The binder covers a largely hydrophobic patch on a thioredoxin family protein from Bacillaceae, made up of a helix face, the strands beside it and nearby loops.

Target sequence: MKQQLSYLILTSFLLTSGCWATEAVTNYPFENEEEQIITVLFSNNHTIQNESSFYDALLEFQQLYPDYDLPLTIVYEDERDIIQYFEITEFPTLLVIDGQTVELRIEGHHGKEDILNKLNSIVPQQM

Starting binder, a nanobody: QVQLVESGGGLVQAGASLRLSCAASGSISSVLILTMGWYRQAPGKQRELVAAINNGNGRTNYADSVKGRFTISRDRAKNMVYLQMNSLKPEDTAVYYCNFYYYGGSGPYESWGQGTQVTVSS

Predicted structure:
């Protein structure tokens, strides 16, 4: 009798917790209010050398397209809620996000020219 | 090679407001700006973080002592960072420094301004 009541109470509590968990999963984690394109590099300290190609590609991209604002954010592996939201499974991972939509996802080790070619693919046609 | 110049400091009474500005110049197009912030140092004390803003996503971080009173913001087009300081207290008296953290092709770098004095009288 008391054990069955404890299960019913726990079930009700879990439904409430489910509502909280659902809100956390559906919340876009960044505070960019301007509906602009942003770049996010997910990083851990174990892959520092793999990350230099991403920084160098982003620098070259910025120089090639000075009017195309693509600001960079670094998110480390201890930011677990953000990592879960974007379903990050390896490091480094680069995302380009337009509004709240992931437009480009580059997972794992890549060379600078490969990254740059992928970045170039998101630029609108020449004006 | 990023140069920073702070302005907007001064002498004010407790409860007043000030707005600090930080102008960035130099090789801005040759670096990736990552984080911008304001630090302060009172006489005989360690330099402490006041507020920081992530250039990429606009997320902010504040020292507990200034939450709800100070607001950091940025204008990326003008390469400006601001600190709106409301409800100033004598404890806010310090030299305020602007800081940019950025990638410059061989690793991350920091640039610091020369500072602007804020003095809050009781």
């Amino acid at each position: 009798m008391k054990q069955q009541l404890s299960y019913l109470i726990l079930t009700s509590f879990l439904l409430t917790s489910g509502c909280w968990a659902t809100e956390a999963v559906t919340n876009y984690p960044f505070e960019n209010e301007e509906e602009q394109i942003i770049t996010v590099l997910f990083s851990n300290n174990h892959t520092i050398q793999n990350e230099s190609s991403f920084y160098d590609a982003l620098l070259e991209f910025q120089q090639l397209y000075p009017d195309y604002d693509l600001p960079l954010t670094i998110v480390y592996e201890d930011e677990r809620d953000i990592i879960q939201y974007f379903e990050i499974t390896e490091f480094p991972t680069l995302l380009v996000i337009d509004g709240q939509t992931v437009e480009l996802r580059i997972e794992g080790h890549h060379g600078k020219e490969d990254i740059l070619n992928k970045l170039n693919s998101i630029v609108p046609q020449q004006m | 090679q990023v140069q920073l110049v702070e302005s907007g400091g001064g002498l004010v009474q407790a409860g007043a407001s000030l707005r600090l500005s930080c102008a960035a110049s130099g090789s801005i197009s040759s670096v990736l700006i990552l984080t911008m912030g304001w630090y302060r140092q009172a006489p005989g004390k360690q330099r402490e973080l006041v507020a920081a803003i992530n250039n990429g996503n606009g997320r902010t971080n504040y020292a507990d002592s200034v939450k709800g009173r100070f607001t950091i913001s940025r204008d990326r087009a003008k390469n400006m960072v601001y600190l709106q300081m409301n409800s100033l207290k004598p404890e806010d008296t310090a030299v305020y420094y602007c800081n940019f953290y950025y990638y410059g092709g061989s690793g991350p770098y920091e640039s610091w301004g020369q500072g602007t004095q804020v003095t809050v009288s009781s």

Residues are numbered sequentially along each chain, not by an antibody scheme. Nothing here is measured: every structure and every effect on binding comes from a model. Each candidate is built on, and compared with, the working design, the best one so far.

## Candidate 1

Q: Does L32Q/G56P weaken binding?

A: Yes, it is predicted to, severely. The binder's Leu32, in CDR1, normally rests on target Tyr55, Leu58 and Leu59, while its Gly56, in CDR2, skims the target around Leu72. The double mutant has no reliable placement, and neither mutation can be singled out.

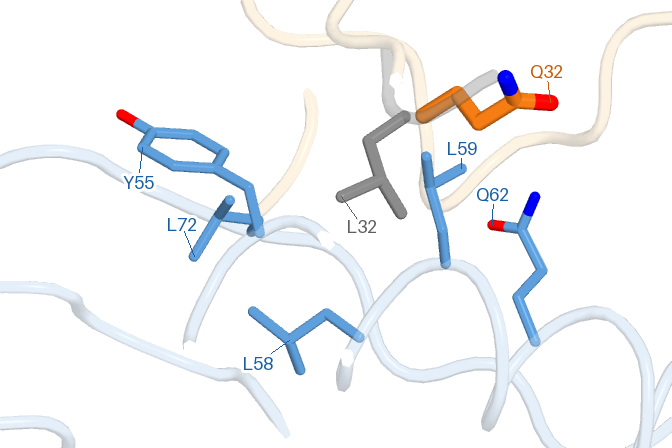
L32Q overlaid on the earlier pose near Tyr55, Leu58 and Leu59, with the old side chain gray, the new one orange and target residues blue. The close-ups each come from a single predicted structure, whose polar contacts are dashed; the discussion ignores those that don't recur across predictions.

## Candidate 2

Q: Does L32R push the binder's affinity up or down?

A: Far down, the model predicts, with no convincing complex. Arginine probably fails because it brings a charge into the greasy patch of target Tyr55, Leu58 and Leu59 that leucine covers.

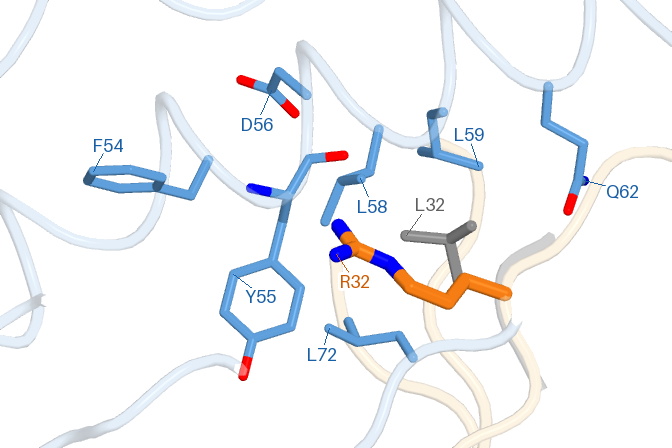
L32R overlaid on the earlier pose near target Tyr55, Leu58 and Leu59.

## Candidate 3

Q: Suppose T35A/G105S were present. Would this become a poorer binder?

A: Yes, a much poorer one is predicted, with no dependable pose. Binder Thr35 in CDR1 has no lasting target contact, and Gly105 in CDR3 only brushes target Asp56 and Leu59, so the contacts do not explain the loss.

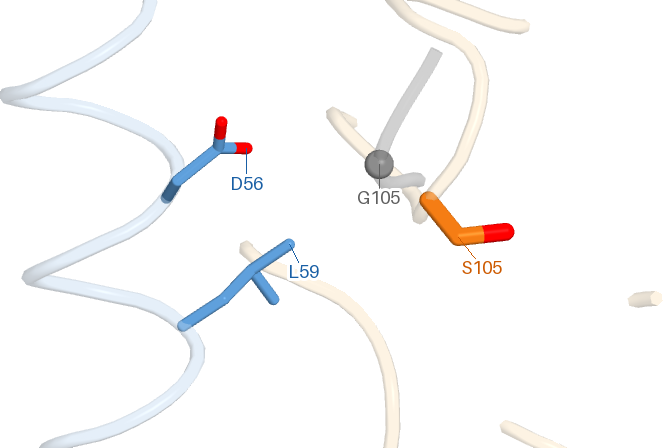
G105S overlaid on the earlier pose near target Asp56 and Leu59.

## Candidate 4

Q: Is G56P worth making alone?

A: Probably not; binding is predicted to fall sharply, and the pose becomes uncertain. The binder's glycine lies lightly against target Pro71, Leu72 and Thr73. Proline adds bulk and restricts the backbone, which this CDR2 turn may not tolerate.

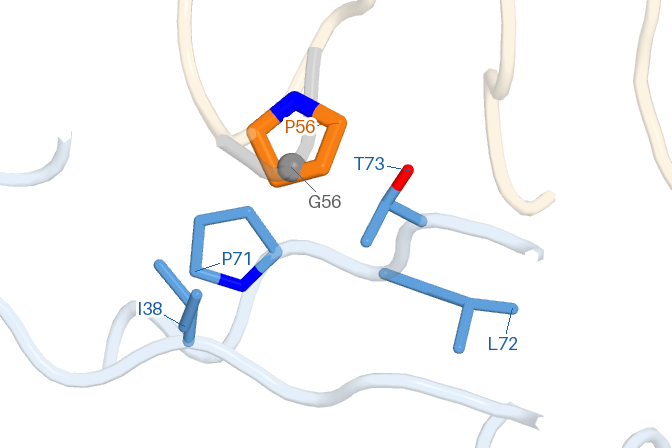
G56P beside target Pro71, Leu72 and Thr73.

## Candidate 5

Q: Is it true that Y103L would leave binding unaffected?

A: No, predicted binding drops steeply. Binder Tyr103, in CDR3, lies against target Tyr55 and Leu59 and hydrogen-bonds to Asp56. Leucine touches Ile48 and Tyr55 but gives up Leu59 and the hydrogen bond. A new backbone bond from binder Asn57 to target Glu31 apparently cannot compensate.

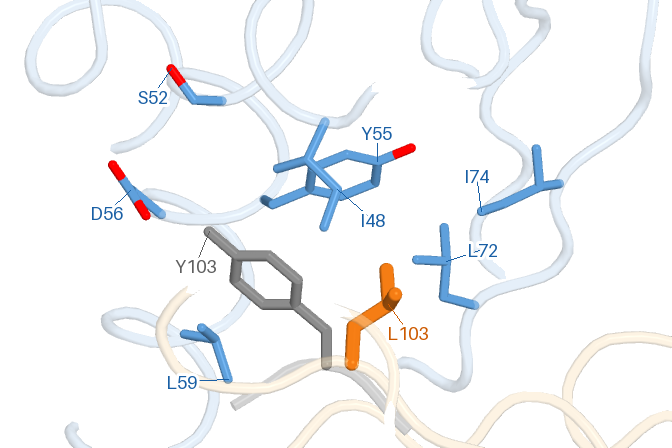
Y103L among target Ile48, Tyr55, Asp56 and Leu59.

## Candidate 6

Q: Does N55I weaken binding?

A: Yes, greatly, according to the model. Binder Asn55 in CDR2 grazes target Pro71, and isoleucine grazes Pro71 and Gln36. The backbone bond from binder Asn57 to target Glu31 appears again. These small changes leave the loss unexplained.

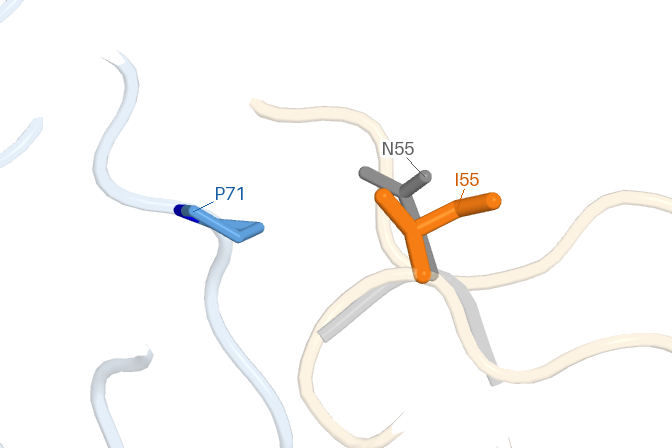
N55I beside target Pro71.

## Candidate 7

Q: Which way does V31A move affinity?

A: Down, in the prediction, though less drastically. Binder position 31, in CDR1, keeps its backbone hydrogen bond to target Gln62, so the contacts offer no cause. Valine may help shape the loop.

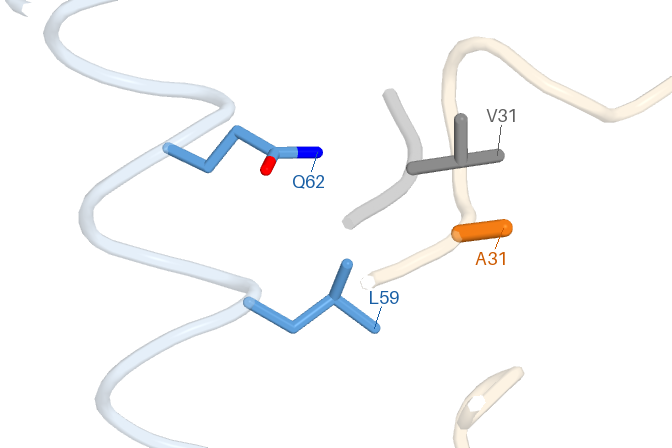
V31A near target Leu59 and Gln62.

## Candidate 8

Q: With L34H, would this become a poorer binder?

A: Yes, a far poorer one is expected, and it finds no trustworthy pose. Binder Leu34, in CDR1, sits against target Leu72, a nonpolar partner that probably suits histidine's polar ring badly.

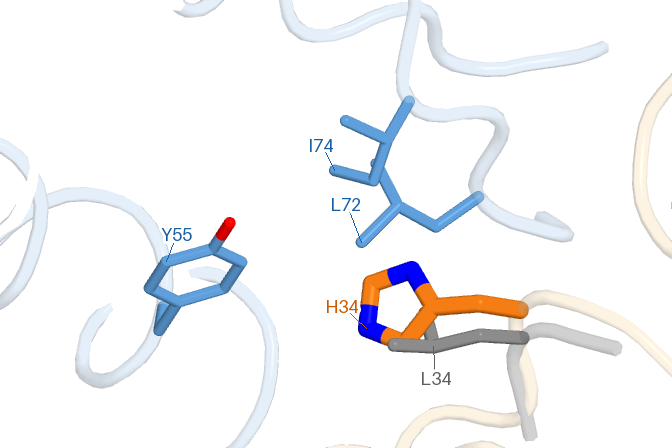
L34H near target Tyr55, Leu72 and Ile74.

## Candidate 9

Q: Is N57L worth making?

A: Probably, yes. A large gain in binding is predicted. Binder Asn57, in CDR2, contacts target Phe30 and Thr73, with a backbone hydrogen bond to Thr73. Leucine keeps these and also reaches Asn32 and Ile38, likely filling a mostly nonpolar hollow better.

Elsewhere, binder Arg59 gains a salt bridge to target Glu79 and binder Tyr103 settles against target Asp56, while binder Asn54 loses its hydrogen bond to target Thr73. N57L joins the working design.

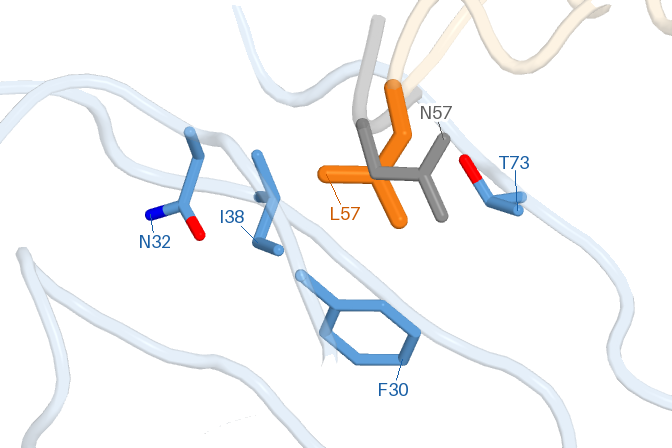
N57L among target Phe30, Asn32, Ile38 and Thr73.

## Candidate 10

Q: Would G56W leave binding unaffected?

A: No, modelled binding drops heavily, with no credible placement. In the new working design, Gly56 forms a backbone-to-backbone hydrogen bond with target Leu72. So close an approach probably leaves no room for tryptophan.

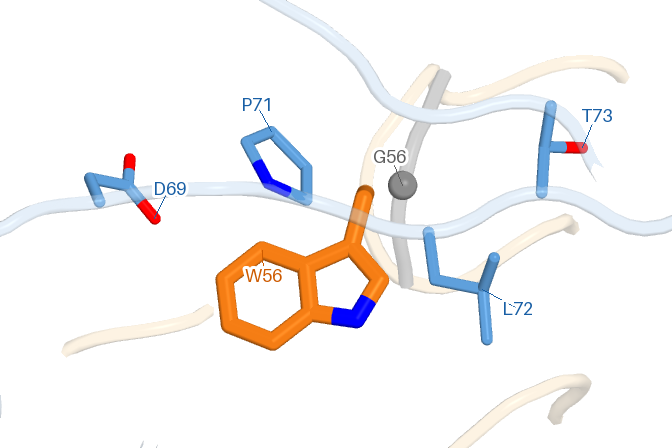
G56W near target Pro71, Leu72 and Thr73.

## Candidate 11

Q: Does Y103V weaken binding?

A: Yes, a large loss is predicted. The binder's tyrosine now spans target Ile48, Tyr55, Asp56 and Leu59, whereas the short valine reaches only Tyr55 and cannot hydrogen-bond to Asp56. Binder Leu34 also loses target Tyr55, binder Leu57 loses target Asn32, and binder Gly56 switches its backbone bond from target Leu72 to Gln36.

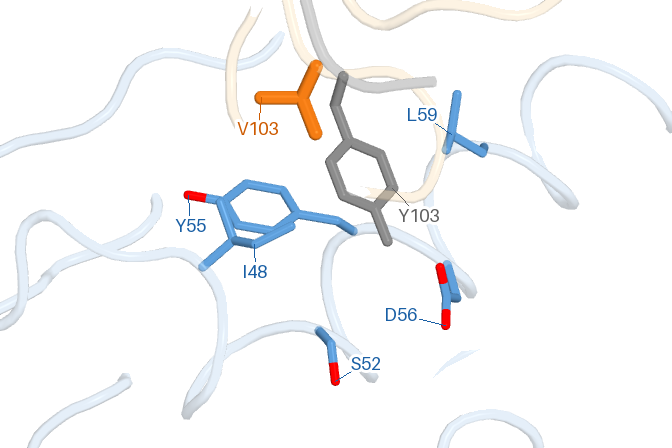
Y103V among target Ile48, Tyr55, Asp56 and Leu59.

## Candidate 12

Q: Does G56L send affinity up or down?

A: Far down, by prediction. The backbone bond to target Leu72 disappears. Binder Leu56 instead lies on target Phe30 and Thr73 and takes over the Thr73 hydrogen bond from binder Leu57. The loop seems to slip out of register to make room for a side chain.

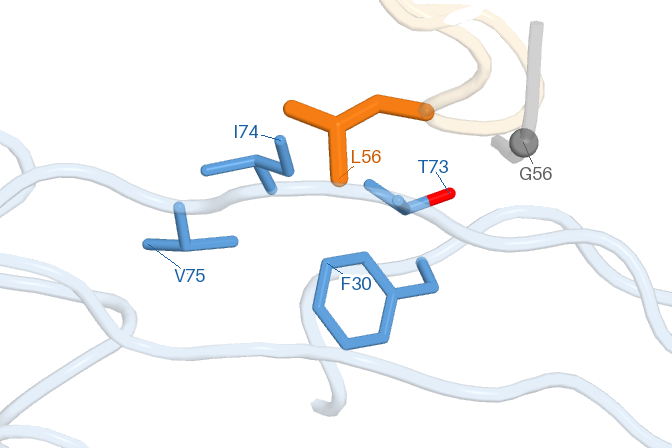
G56L near target Phe30 and Thr73, with the old binder overlaid on the new pose.

## Candidate 13

Q: Suppose L32Y/L57Q were present. Would the binder be poorer?

A: Yes, much poorer in the model, which cannot place it reliably. Tyrosine may crowd target Tyr55, Leu58 and Leu59, and glutamine returns a polar group to the hollow by target Phe30 and Ile38. Either could be responsible.

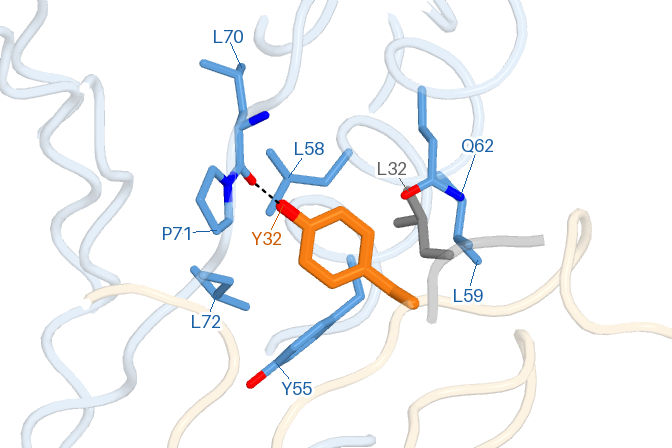
L32Y near target Tyr55, Leu58 and Leu59.

## Candidate 14

Q: Is L32M/P108I worth making?

A: Probably not; binding is predicted to fall. Binder Met32 keeps target Tyr55 and Leu58 but trades Leu59 for Leu72. In CDR3, Pro108 rests on target Ile48, while isoleucine finds no lasting partner. Binder Tyr103 also loses Ile48, and binder Ser29 loses its backbone bond to target Gln62. The two mutations' effects cannot be separated.

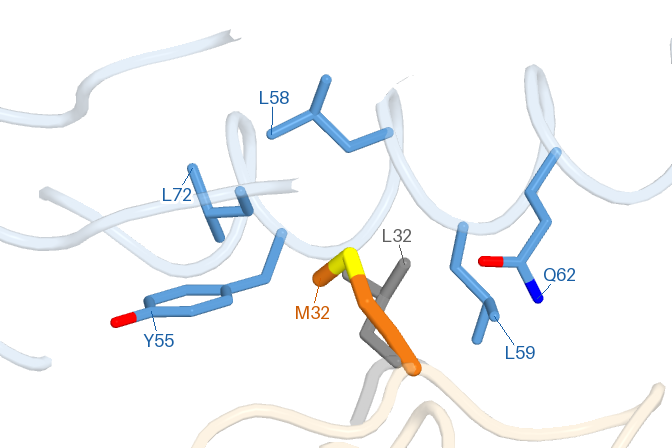
L32M among target Tyr55, Leu58, Leu59 and Leu72.

## Candidate 15

Q: Is it true that L34S would leave binding unaffected?

A: No, computed binding drops sharply, and no clear pose emerges. Binder Leu34 touches target Tyr55 in the working design. Small, polar serine fares badly as histidine does, suggesting that this position needs nonpolar bulk.

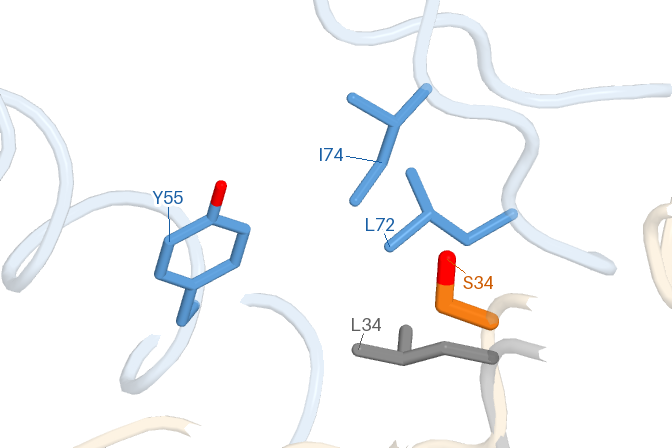
L34S near target Tyr55, Leu72 and Ile74.

## Candidate 16

Q: Does Y103T weaken binding?

A: Yes, it is expected to, severely, leaving the pose uncertain. Threonine has a hydroxyl, but probably lacks the reach to bond with target Asp56 while covering Ile48, Tyr55 and Leu59. Like leucine and valine, it lacks tyrosine's broad ring.

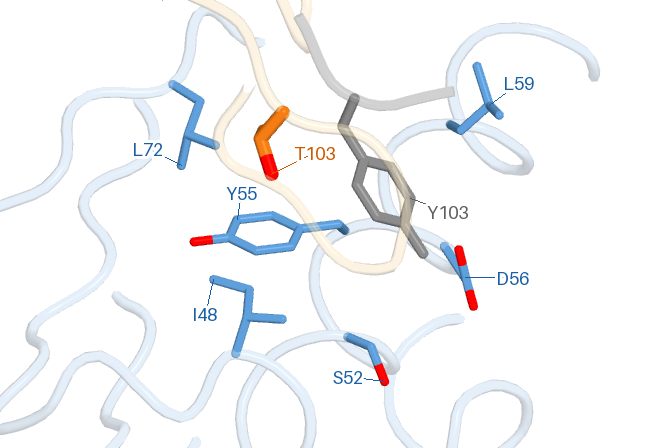
Y103T among target Ile48, Tyr55, Asp56 and Leu59.

## Candidate 17

Q: Does I28T/N55R push affinity up or down?

A: Up, the model predicts. Binder position 28, in CDR1, only brushes target Gln62 with either side chain. Binder Asn55 skims target Pro71 and Leu72, whereas arginine forms a salt bridge with Asp69. That bridge is a plausible source of the gain, although neither mutation is tried alone.

Binder Asn54 also gains contact with target Thr73, and framework Arg76 bonds to the backbone of target Ile37. The binder's Leu34, Gly56 and Leu57 lose their links to target Tyr55, Leu72 and Asn32, respectively. Both mutations are carried forward.

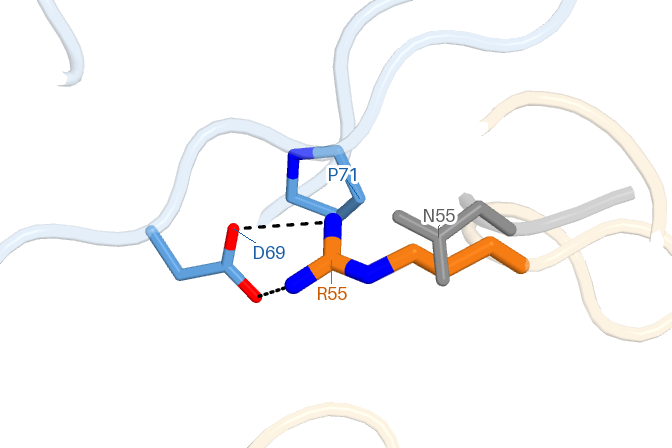
N55R near target Asp69 and Pro71.

## What this target wants

The best design carries I28T/N55R/N57L. It has a confidently modelled interface and is predicted to bind far better than the starting nanobody.

Final sequence: QVQLVESGGGLVQAGASLRLSCAASGSTSSVLILTMGWYRQAPGKQRELVAAINRGLGRTNYADSVKGRFTISRDRAKNMVYLQMNSLKPEDTAVYYCNFYYYGGSGPYESWGQGTQVTVSS

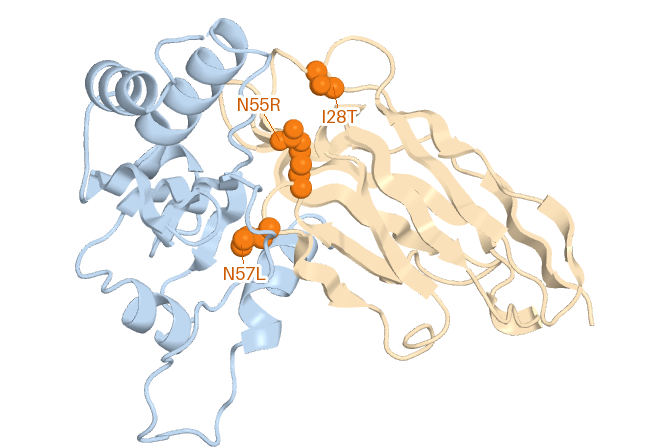
The whole final complex, with the target pale blue, the binder pale orange and side chains that differ from the start as orange spheres.

The predictions favor a hydrophobic center: binder Leu32 on target Tyr55, Leu58 and Leu59, Leu34 on target Leu72, and Leu57 against target Phe30, Ile38 and Thr73. Binder position 103 does best with tyrosine, whose ring covers the helix and whose hydroxyl can bond to target Asp56. Nearby, binder Pro108 touches target Ile48.

At the edges, the favored design sets positive charge against the target's acids, with binder Arg55 and Arg76 meeting Asp69 and binder Arg59 meeting Glu79. The backbone of binder Ser29 and Val31 holds target Gln62.

In the binder, the predictions argue against charge at 32, polar residues at 34, smaller nonaromatic residues at 103, alanine at 31 and isoleucine at 55. They also favor keeping Gly56, where every replacement tried brings a large loss.